# Side-chain requirements for a minibinder against the MEDEA SET domain

A binder at this site must meet several kinds of chemistry at once. The surface combines strand backbone, aliphatic and aromatic side chains, and charges of both signs. Covering its nonpolar groups can be favorable, but any polar group buried with them loses water and needs a replacement partner.

The target is the SET domain of the Arabidopsis thaliana histone-lysine N-methyltransferase MEDEA. Every structure here is computed, and every binding outcome is a prediction drawn from a modeled interface, not a measurement.

Target sequence: KKILIGKSDVHGWGAFTWDSLKKNEYLGEYTGELITHDEANERGRIEDRIGSSYLFTLNDQLEIDARRKGNEFKFLNHSARPNCYAKLMIVRGDQRIGLFAERAIEEGEELFFDYC

Starting binder sequence: SIIKKQIKDLTELLKELQDKYGDDKDAKKIAKIIKEGIKVAKKALASKGDRKKKDKYHDELNNILRKLKDKLSDFAEKQYEKANN

Computed backbone of the complex, before any changes:
């Protein structure tokens, strides 16, 4: 699904839907570099200093680092009342993170998910 | 409209960058990228009703905005290093 990045109304840069979305509609994959939790911790300390983090926990061994190799979904900000959710998917034996609409979303709305 | 919001936000960013860093060589390059983004966003706004043009300008605008985000991050880091050296 097409999203547009821009200045968030709540925090830094954000992601906005280009088209309206239906409840449970698949948006796309949260992409990035697969790294170990030890490497993610090291990168996380550096990213905290510069005020931006693009790390997403995939499983008990790996994280996704979207900083350099991520797509536009890395710009979704956190909300305790999100309009999107993340789901672990198995694609040809590989674990991946998919993003889905939590409810119907109108064209041009900012997208959020709960960083759990 | 998200496109109108983006035009407003980019215009404000351009003014702030030029006011604070107008003579800086890297800031001038970033200003050019912002102006390109505004131009494409205006084309996207004018293309409502033509799905093919809407999608084309969406892709172009996002590419420009991703490039802008990276350049702004590099610029901010460089300014921080200068201030602390």
């Amino acid at each position: 699904k097409k999203i547009l990045i821009g200045k968030s109304d709540v925090h830094g840069w954000g992601a906005f839907t280009w088209d309206s979305l239906k409840k449970n509609e698949y948006l796309g994959e949260y992409t990035g570099e697969l790294i170990t939790h030890d490497e993610a911790n090291e990168r996380g300390r550096i990213e905290d200093r510069i005020g931006s983090s693009y790390l997403f926990t995939l499983n008990d061994q790996l994280e996704i680092d979207a900083r350099r190799k991520g797509n536009e979904f890395k710009f979704l900000n956190h909300s305790a009342r999100p309009n999107c959710y993340a789901k672990l998917m198995i694609v040809r034996g590989d674990q991946r993170i998919g993003l889905f609409a939590e409810r119907a979303i109108e064209e041009g709305e900012e997208l959020f998910f709960d960083y759990c | 409209s998200i496109i109108k919001k983006q035009i407003k936000d980019l215009t404000e960013l351009l003014k702030e960058l030029q006011d604070k860093y107008g003579d800086d060589k890297d800031a001038k390059k970033i200003a050019k990228i912002i102006k390109e983004g505004i131009k494409v966003a205006k084309k996207a706004l004018a293309s409502k009703g033509d799905r093919k043009k809407k999608d084309k300008y969406h892709d172009e605008l996002n590419n420009i905005l991703r490039k802008l985000k990276d350049k702004l991050s590099d610029f901010a880091e460089k300014q921080y290093e200068k201030a602390n050296n």

The 85-residue binder meets the target through helices 1 and 3. Each candidate makes one edit to the current lead, the best design so far, and is compared with it.

## 1. H58->M

Binder H58, in helix 3, lies against target K2, I3, L4 and W18 and hydrogen-bonds to the I3 backbone. Methionine is expected to make little difference, so the starting design remains the current lead. M58 keeps only the L4 and W18 contacts, suggesting that nonpolar packing can offset the missing hydrogen bond.

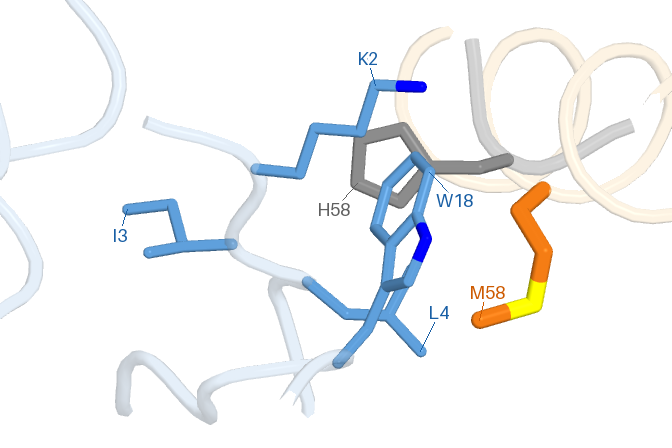
H58->M beside target K2, I3, L4 and W18, with the old side chain gray, the new one orange and target residues blue. Throughout, dashed lines are the polar contacts of just the one model drawn; the text follows the consensus of the predictions, so the two can differ.

## 2. I2->L

In helix 1, binder I2 touches target L4, F16 and G108. The leucine candidate is expected to be a stronger binder and becomes the current lead. L2 retains these neighbors and also reaches target W18, so moving the side chain's branch point outward may improve its fit to this nonpolar patch.

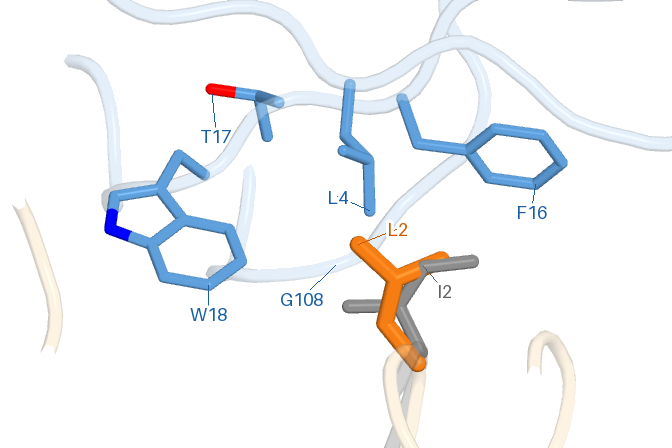
I2->L with target L4, F16, W18 and G108.

## 3. D59->Y

Binder D59 forms a salt bridge from helix 3 to target K2. Tyrosine is expected to hurt and is not kept. Y59 finds no lasting partner, and hydrogen bonds from binder D55 to target W18 and from binder R66 to the target G70 backbone disappear. The bulky ring may unsettle its neighbors.

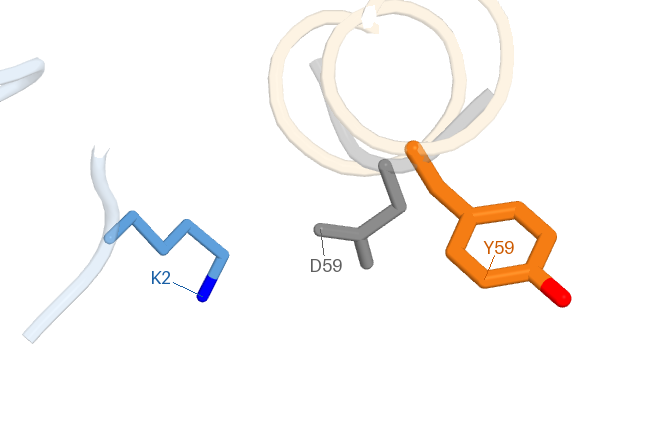
D59->Y with target K2.

## 4. S73->E

Farther along helix 3, binder S73 has no consistent contact with the target. Glutamate is expected to help, and the edit is carried forward. E73 rests against target I50 and Y54, hydrogen-bonds to S52 and Y54, and forms a salt bridge with R67. Binder D70 and E77 also pair with target K74 and R67, respectively. The longer, acidic side chain probably reaches a polar, positively charged region that serine cannot.

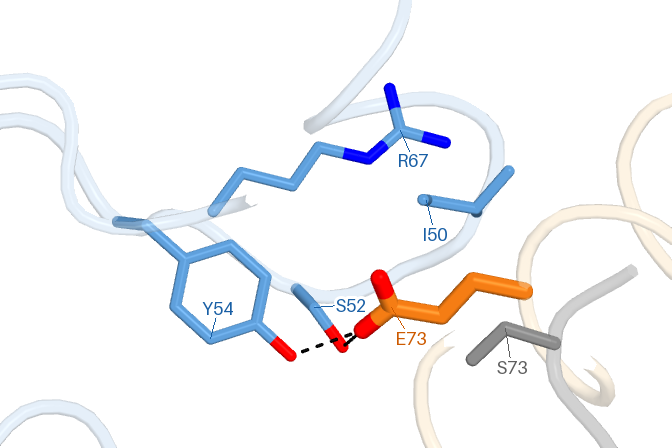
S73->E among target I50, S52, Y54 and R67.

## 5. R66->L

In the current lead, R66 of helix 3 forms a salt bridge with target E72 and touches F75. Predicted binding is about the same with leucine, which is not adopted. L66 lies against target K74 and F75, so packing apparently can stand in for the charge pair.

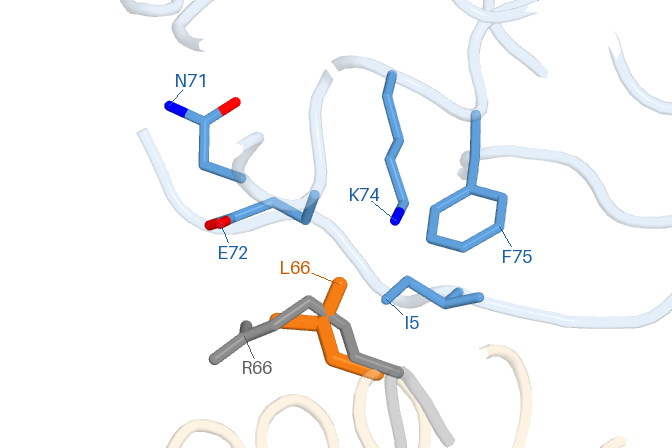
R66->L near target E72, K74 and F75.

## 6. R66->A

Alanine trims the same binder arginine, the partner of target E72 and F75, to a methyl group. This candidate is expected to be a weaker binder, and R66 stays. A66 only grazes target I5 and F75. Taken with the leucine result, this suggests that reach matters more here than positive charge.

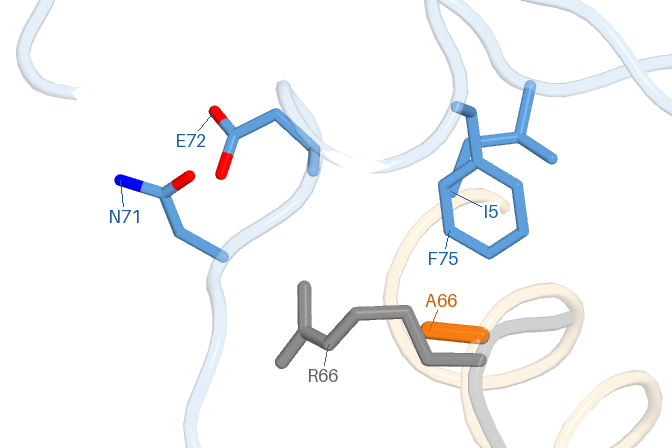
R66->A near target I5, E72 and F75.

## 7. Q6->F

Binder Q6, in helix 1, touches target L4 and hydrogen-bonds to the I5 backbone. Substituting phenylalanine is expected to hurt, so glutamine remains. The ring contacts target L4, I5, G6 and F16, but the hydrogen bond is gone, as are those from binder N62 to the target I3 and I5 backbone. Broader packing seems a poor exchange for satisfying the strand's polar groups.

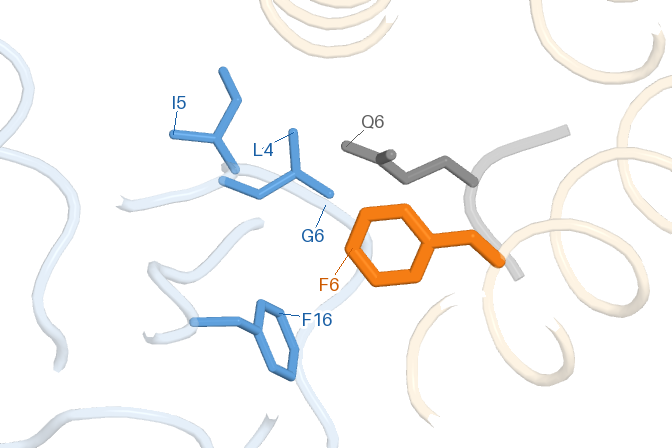
Q6->F alongside target L4, I5, G6 and F16.

## 8. L72->N

Binder L72 in helix 3 leans on target W13. With asparagine in its place, the candidate is expected to be a much weaker binder and is set aside. N72 makes no persistent target contact, and a new hydrogen bond from binder K69 to target S52 does not compensate. A polar amide is probably ill suited to covering the tryptophan ring.

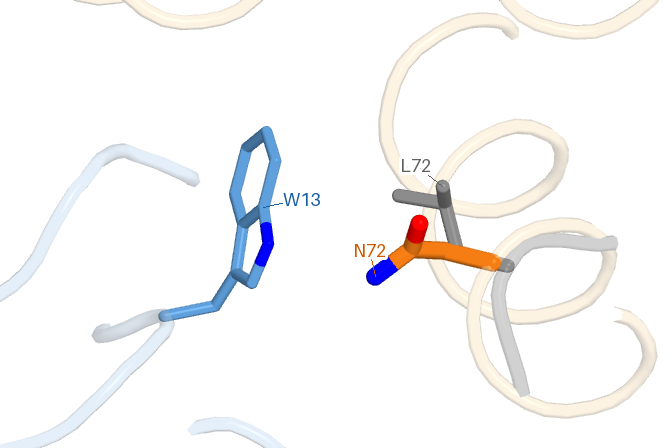
L72->N with target W13.

## 9. K69->V

One helical turn earlier, binder K69 lies against target W13 and F75. Valine is expected to help and joins the current lead. V69 keeps the same aromatic neighbors, while target W13 gains contact with binder L13 and loses it with binder L65. Valine likely supplies the packing without the cost of confining a flexible, charged lysine.

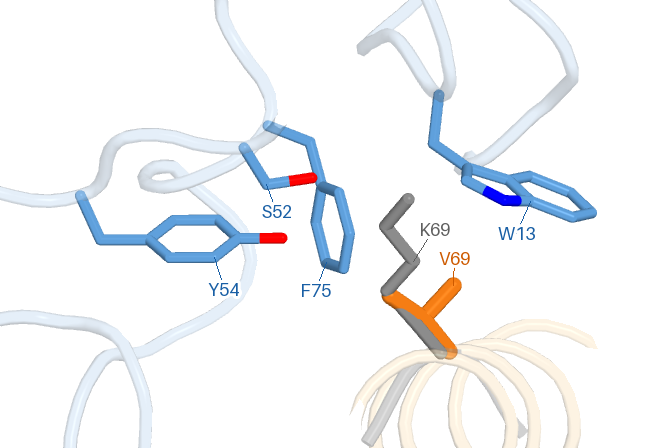
K69->V with target W13, S52, Y54 and F75.

## 10. R66->E

Binder R66 now touches target I5, E72 and F75, with a salt bridge to E72. Reversing its charge is expected neither to help nor to hurt, and the current lead stands. E66 retains only the F75 contact, again suggesting that a side chain long enough to pack will serve, whatever its charge.

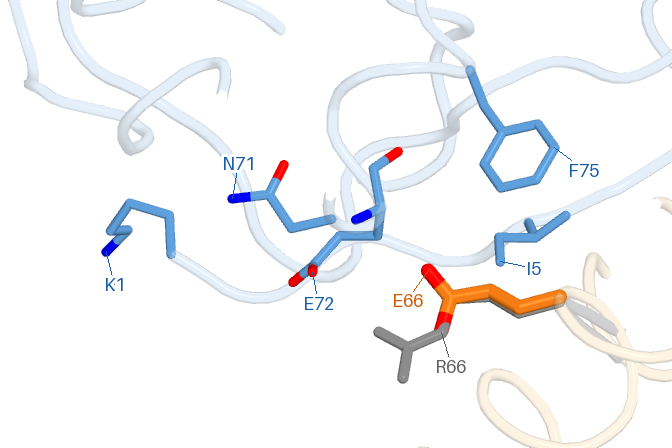
R66->E near target I5, N71, E72 and F75.

## 11. D74->E

From helix 3, binder D74 forms salt bridges with target R67 and R68. Lengthening it to glutamate leaves expected binding essentially unchanged, so aspartate is retained. E74 merely brushes R68. These bridges may contribute little, or gains elsewhere, such as binder K54 pairing with target E107, may balance their loss.

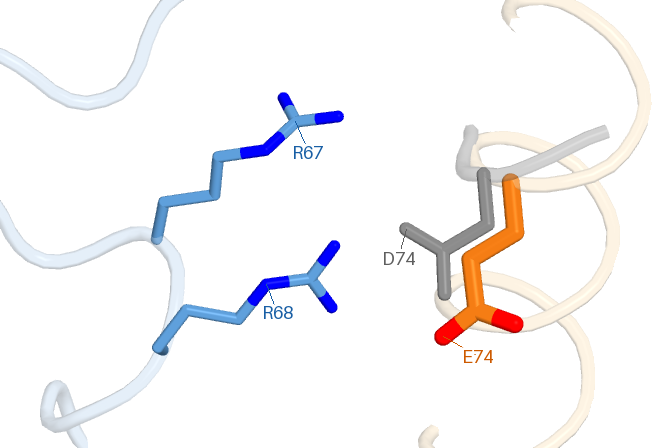
D74->E with target R67 and R68.

## 12. L65->A

Binder L65, in helix 3, contacts target I5. The alanine candidate is expected to be a stronger binder and takes over as the current lead. A65 still touches I5. Elsewhere, binder K5 and K54 gain salt bridges to target D9 and E107, respectively, and binder D55 hydrogen-bonds to target W18. Less bulk may let the helices settle better, though the local contact alone does not explain the result.

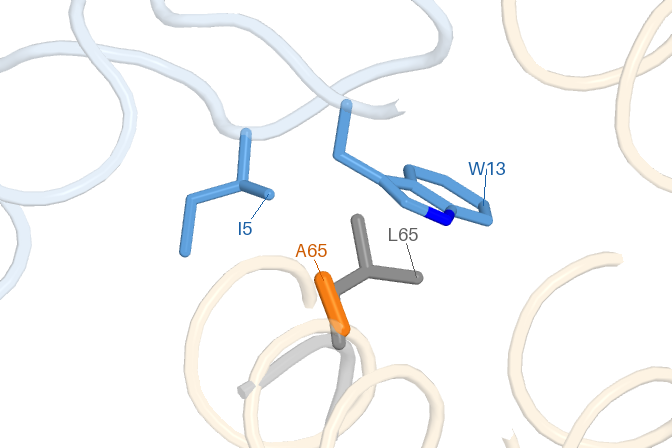
L65->A beside target I5 and W13.

## 13. L68->A

Another helix 3 leucine, L68, sits against target W13. Shortening it to alanine is expected to hurt, and the edit is dropped. A68 has no stable target contact. Although binder D9 now touches W13, an aspartate is probably a poor substitute for leucine's nonpolar surface.

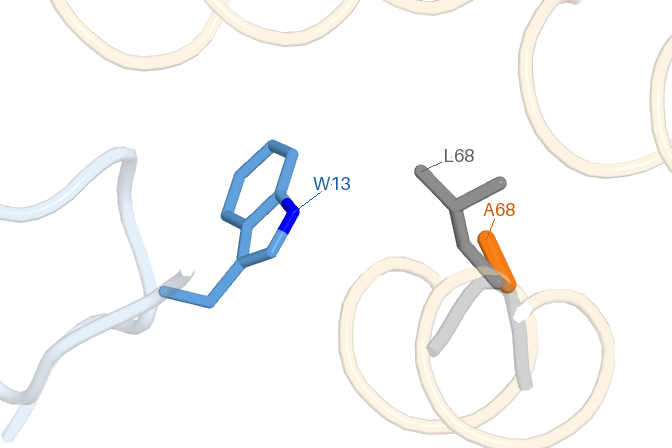
L68->A with target W13.

## 14. N62->K

Binder N62, in helix 3, hydrogen-bonds to the backbone of target I3 and I5 and packs against L4 and I5. A weaker binder is expected with lysine, so asparagine stays. K62 gives up all of these contacts and touches target E72 instead. Asparagine's amide can both donate and accept hydrogen bonds, which likely suits the strand better than lysine's donor-only tip.

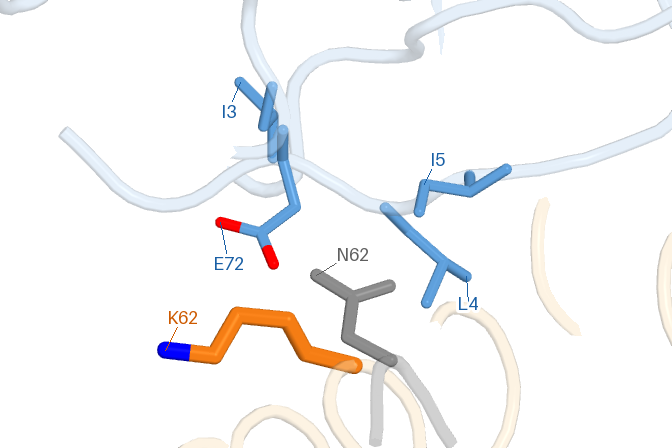
N62->K with target I3, L4, I5 and E72.

## 15. E73->Q

In the current lead, E73 contacts target I50 and Y54 and hydrogen-bonds to S52 and Y54. Glutamine, similar in shape but neutral, is expected to hurt and is not carried forward. Q73 touches I50 and hydrogen-bonds to S52 and R67 but loses Y54, while binder D74 loses its bridge to target R67. The carboxylate itself therefore appears to matter, beyond side-chain length.

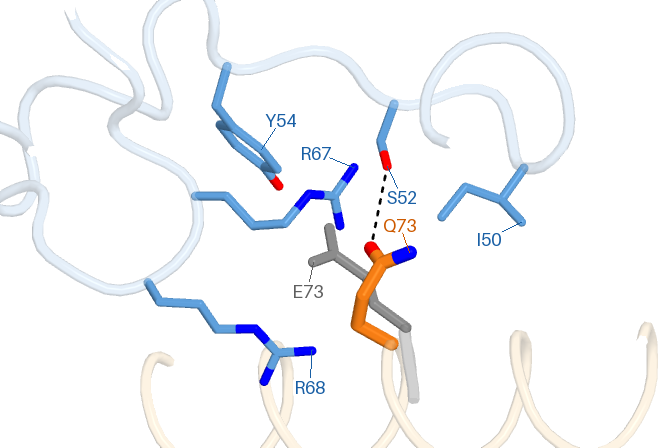
E73->Q among target I50, S52, Y54 and R67.

## 16. N62->W

Tryptophan replaces binder N62, the hydrogen-bonding partner of the target I3 and I5 backbone. The edit is expected to hurt greatly, and the current lead is kept. W62 lies against target I5, E72 and F75 with no backbone hydrogen bonds, and binder H58 loses target L4. As with lysine, the missing bonds are a likely cause, perhaps compounded by bulk.

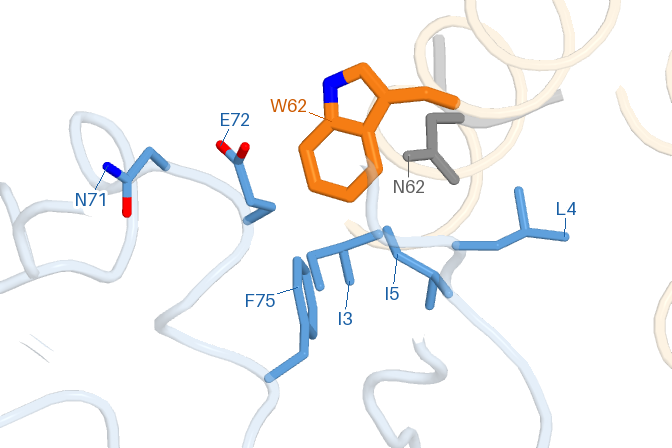
N62->W with target I3, I5, E72 and F75.

## 17. D59->E

This edit lengthens binder D59, the salt-bridge partner of target K2, while preserving its charge. The candidate is expected to bind about as well as the current lead and does not replace it. E59 holds no regular target contact. The bridge thus seems dispensable, and its loss alone is unlikely to explain the tyrosine result.

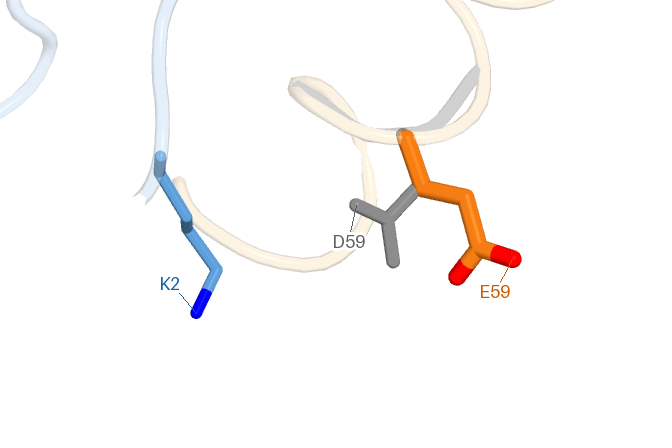
D59->E with target K2.

## 18. E73->K

Lysine reverses the charge of binder E73, which engages target I50, S52 and Y54. The result is expected to be a weaker binder, so glutamate remains. K73 keeps I50 and S52 but loses Y54 and brings a positive charge near target R67, which no longer pairs with binder D74. Repulsion plausibly contributes, alongside the Y54 loss shared with glutamine.

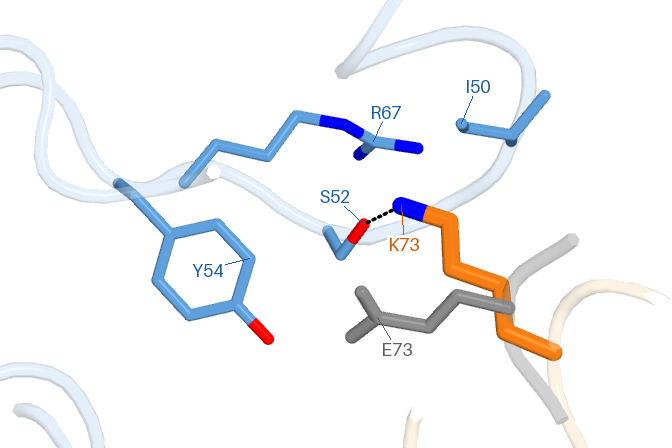
E73->K among target I50, S52, Y54 and R67.

## 19. Y80->W

Near the end of helix 3, binder Y80 rests on target R49. No appreciable change in binding is expected from tryptophan, and tyrosine is kept. W80 touches the same arginine, suggesting that either ring offers enough surface.

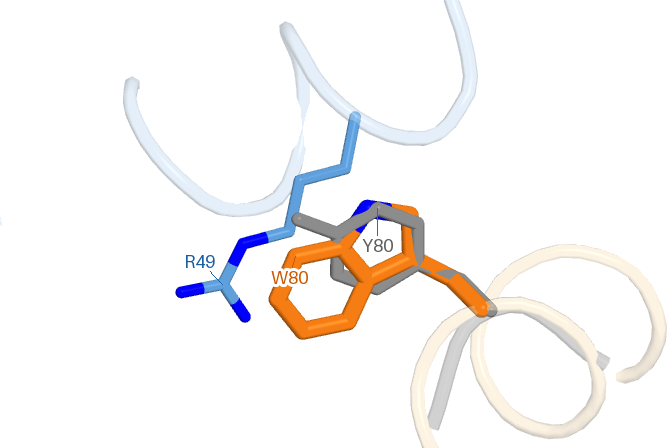
Y80->W with target R49.

## The best design and what the target favors

Candidate 12 is the best design overall, carrying I2->L, L65->A, K69->V and S73->E. It is expected to be a much stronger binder than the starting design, and its interface is predicted with confidence.

Final binder sequence: SLIKKQIKDLTELLKELQDKYGDDKDAKKIAKIIKEGIKVAKKALASKGDRKKKDKYHDELNNIARKLVDKLEDFAEKQYEKANN

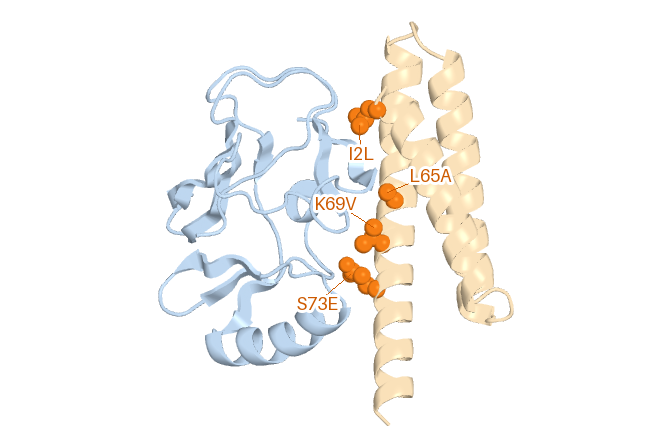
The final complex, with the target pale blue, the binder pale orange and side chains that differ from the start shown as orange spheres.

The predictions favor a binder that matches three regions of the target. Along the strand containing target I3 to I5, they favor the amides of binder N62 and Q6 for backbone hydrogen bonding, with leucine at binder position 2 and a small alanine at 65. Around target W13 and F75, they favor aliphatic cover from binder L68, V69 and L72. Beside target S52, Y54 and R67, they favor glutamate at binder position 73 over serine, glutamine or lysine.

Binder positions 58, 74 and 80 tolerate the replacements tried, 59 accepts either acid, and 66 appears to need reach more than a particular charge. The predictions disfavor aromatic rings at 6 and 59, alanine at 66 and 68, and lysine at 62. The largest predicted penalties come from putting polar asparagine at 72, beside target W13, and from replacing the backbone-bonding N62 with tryptophan.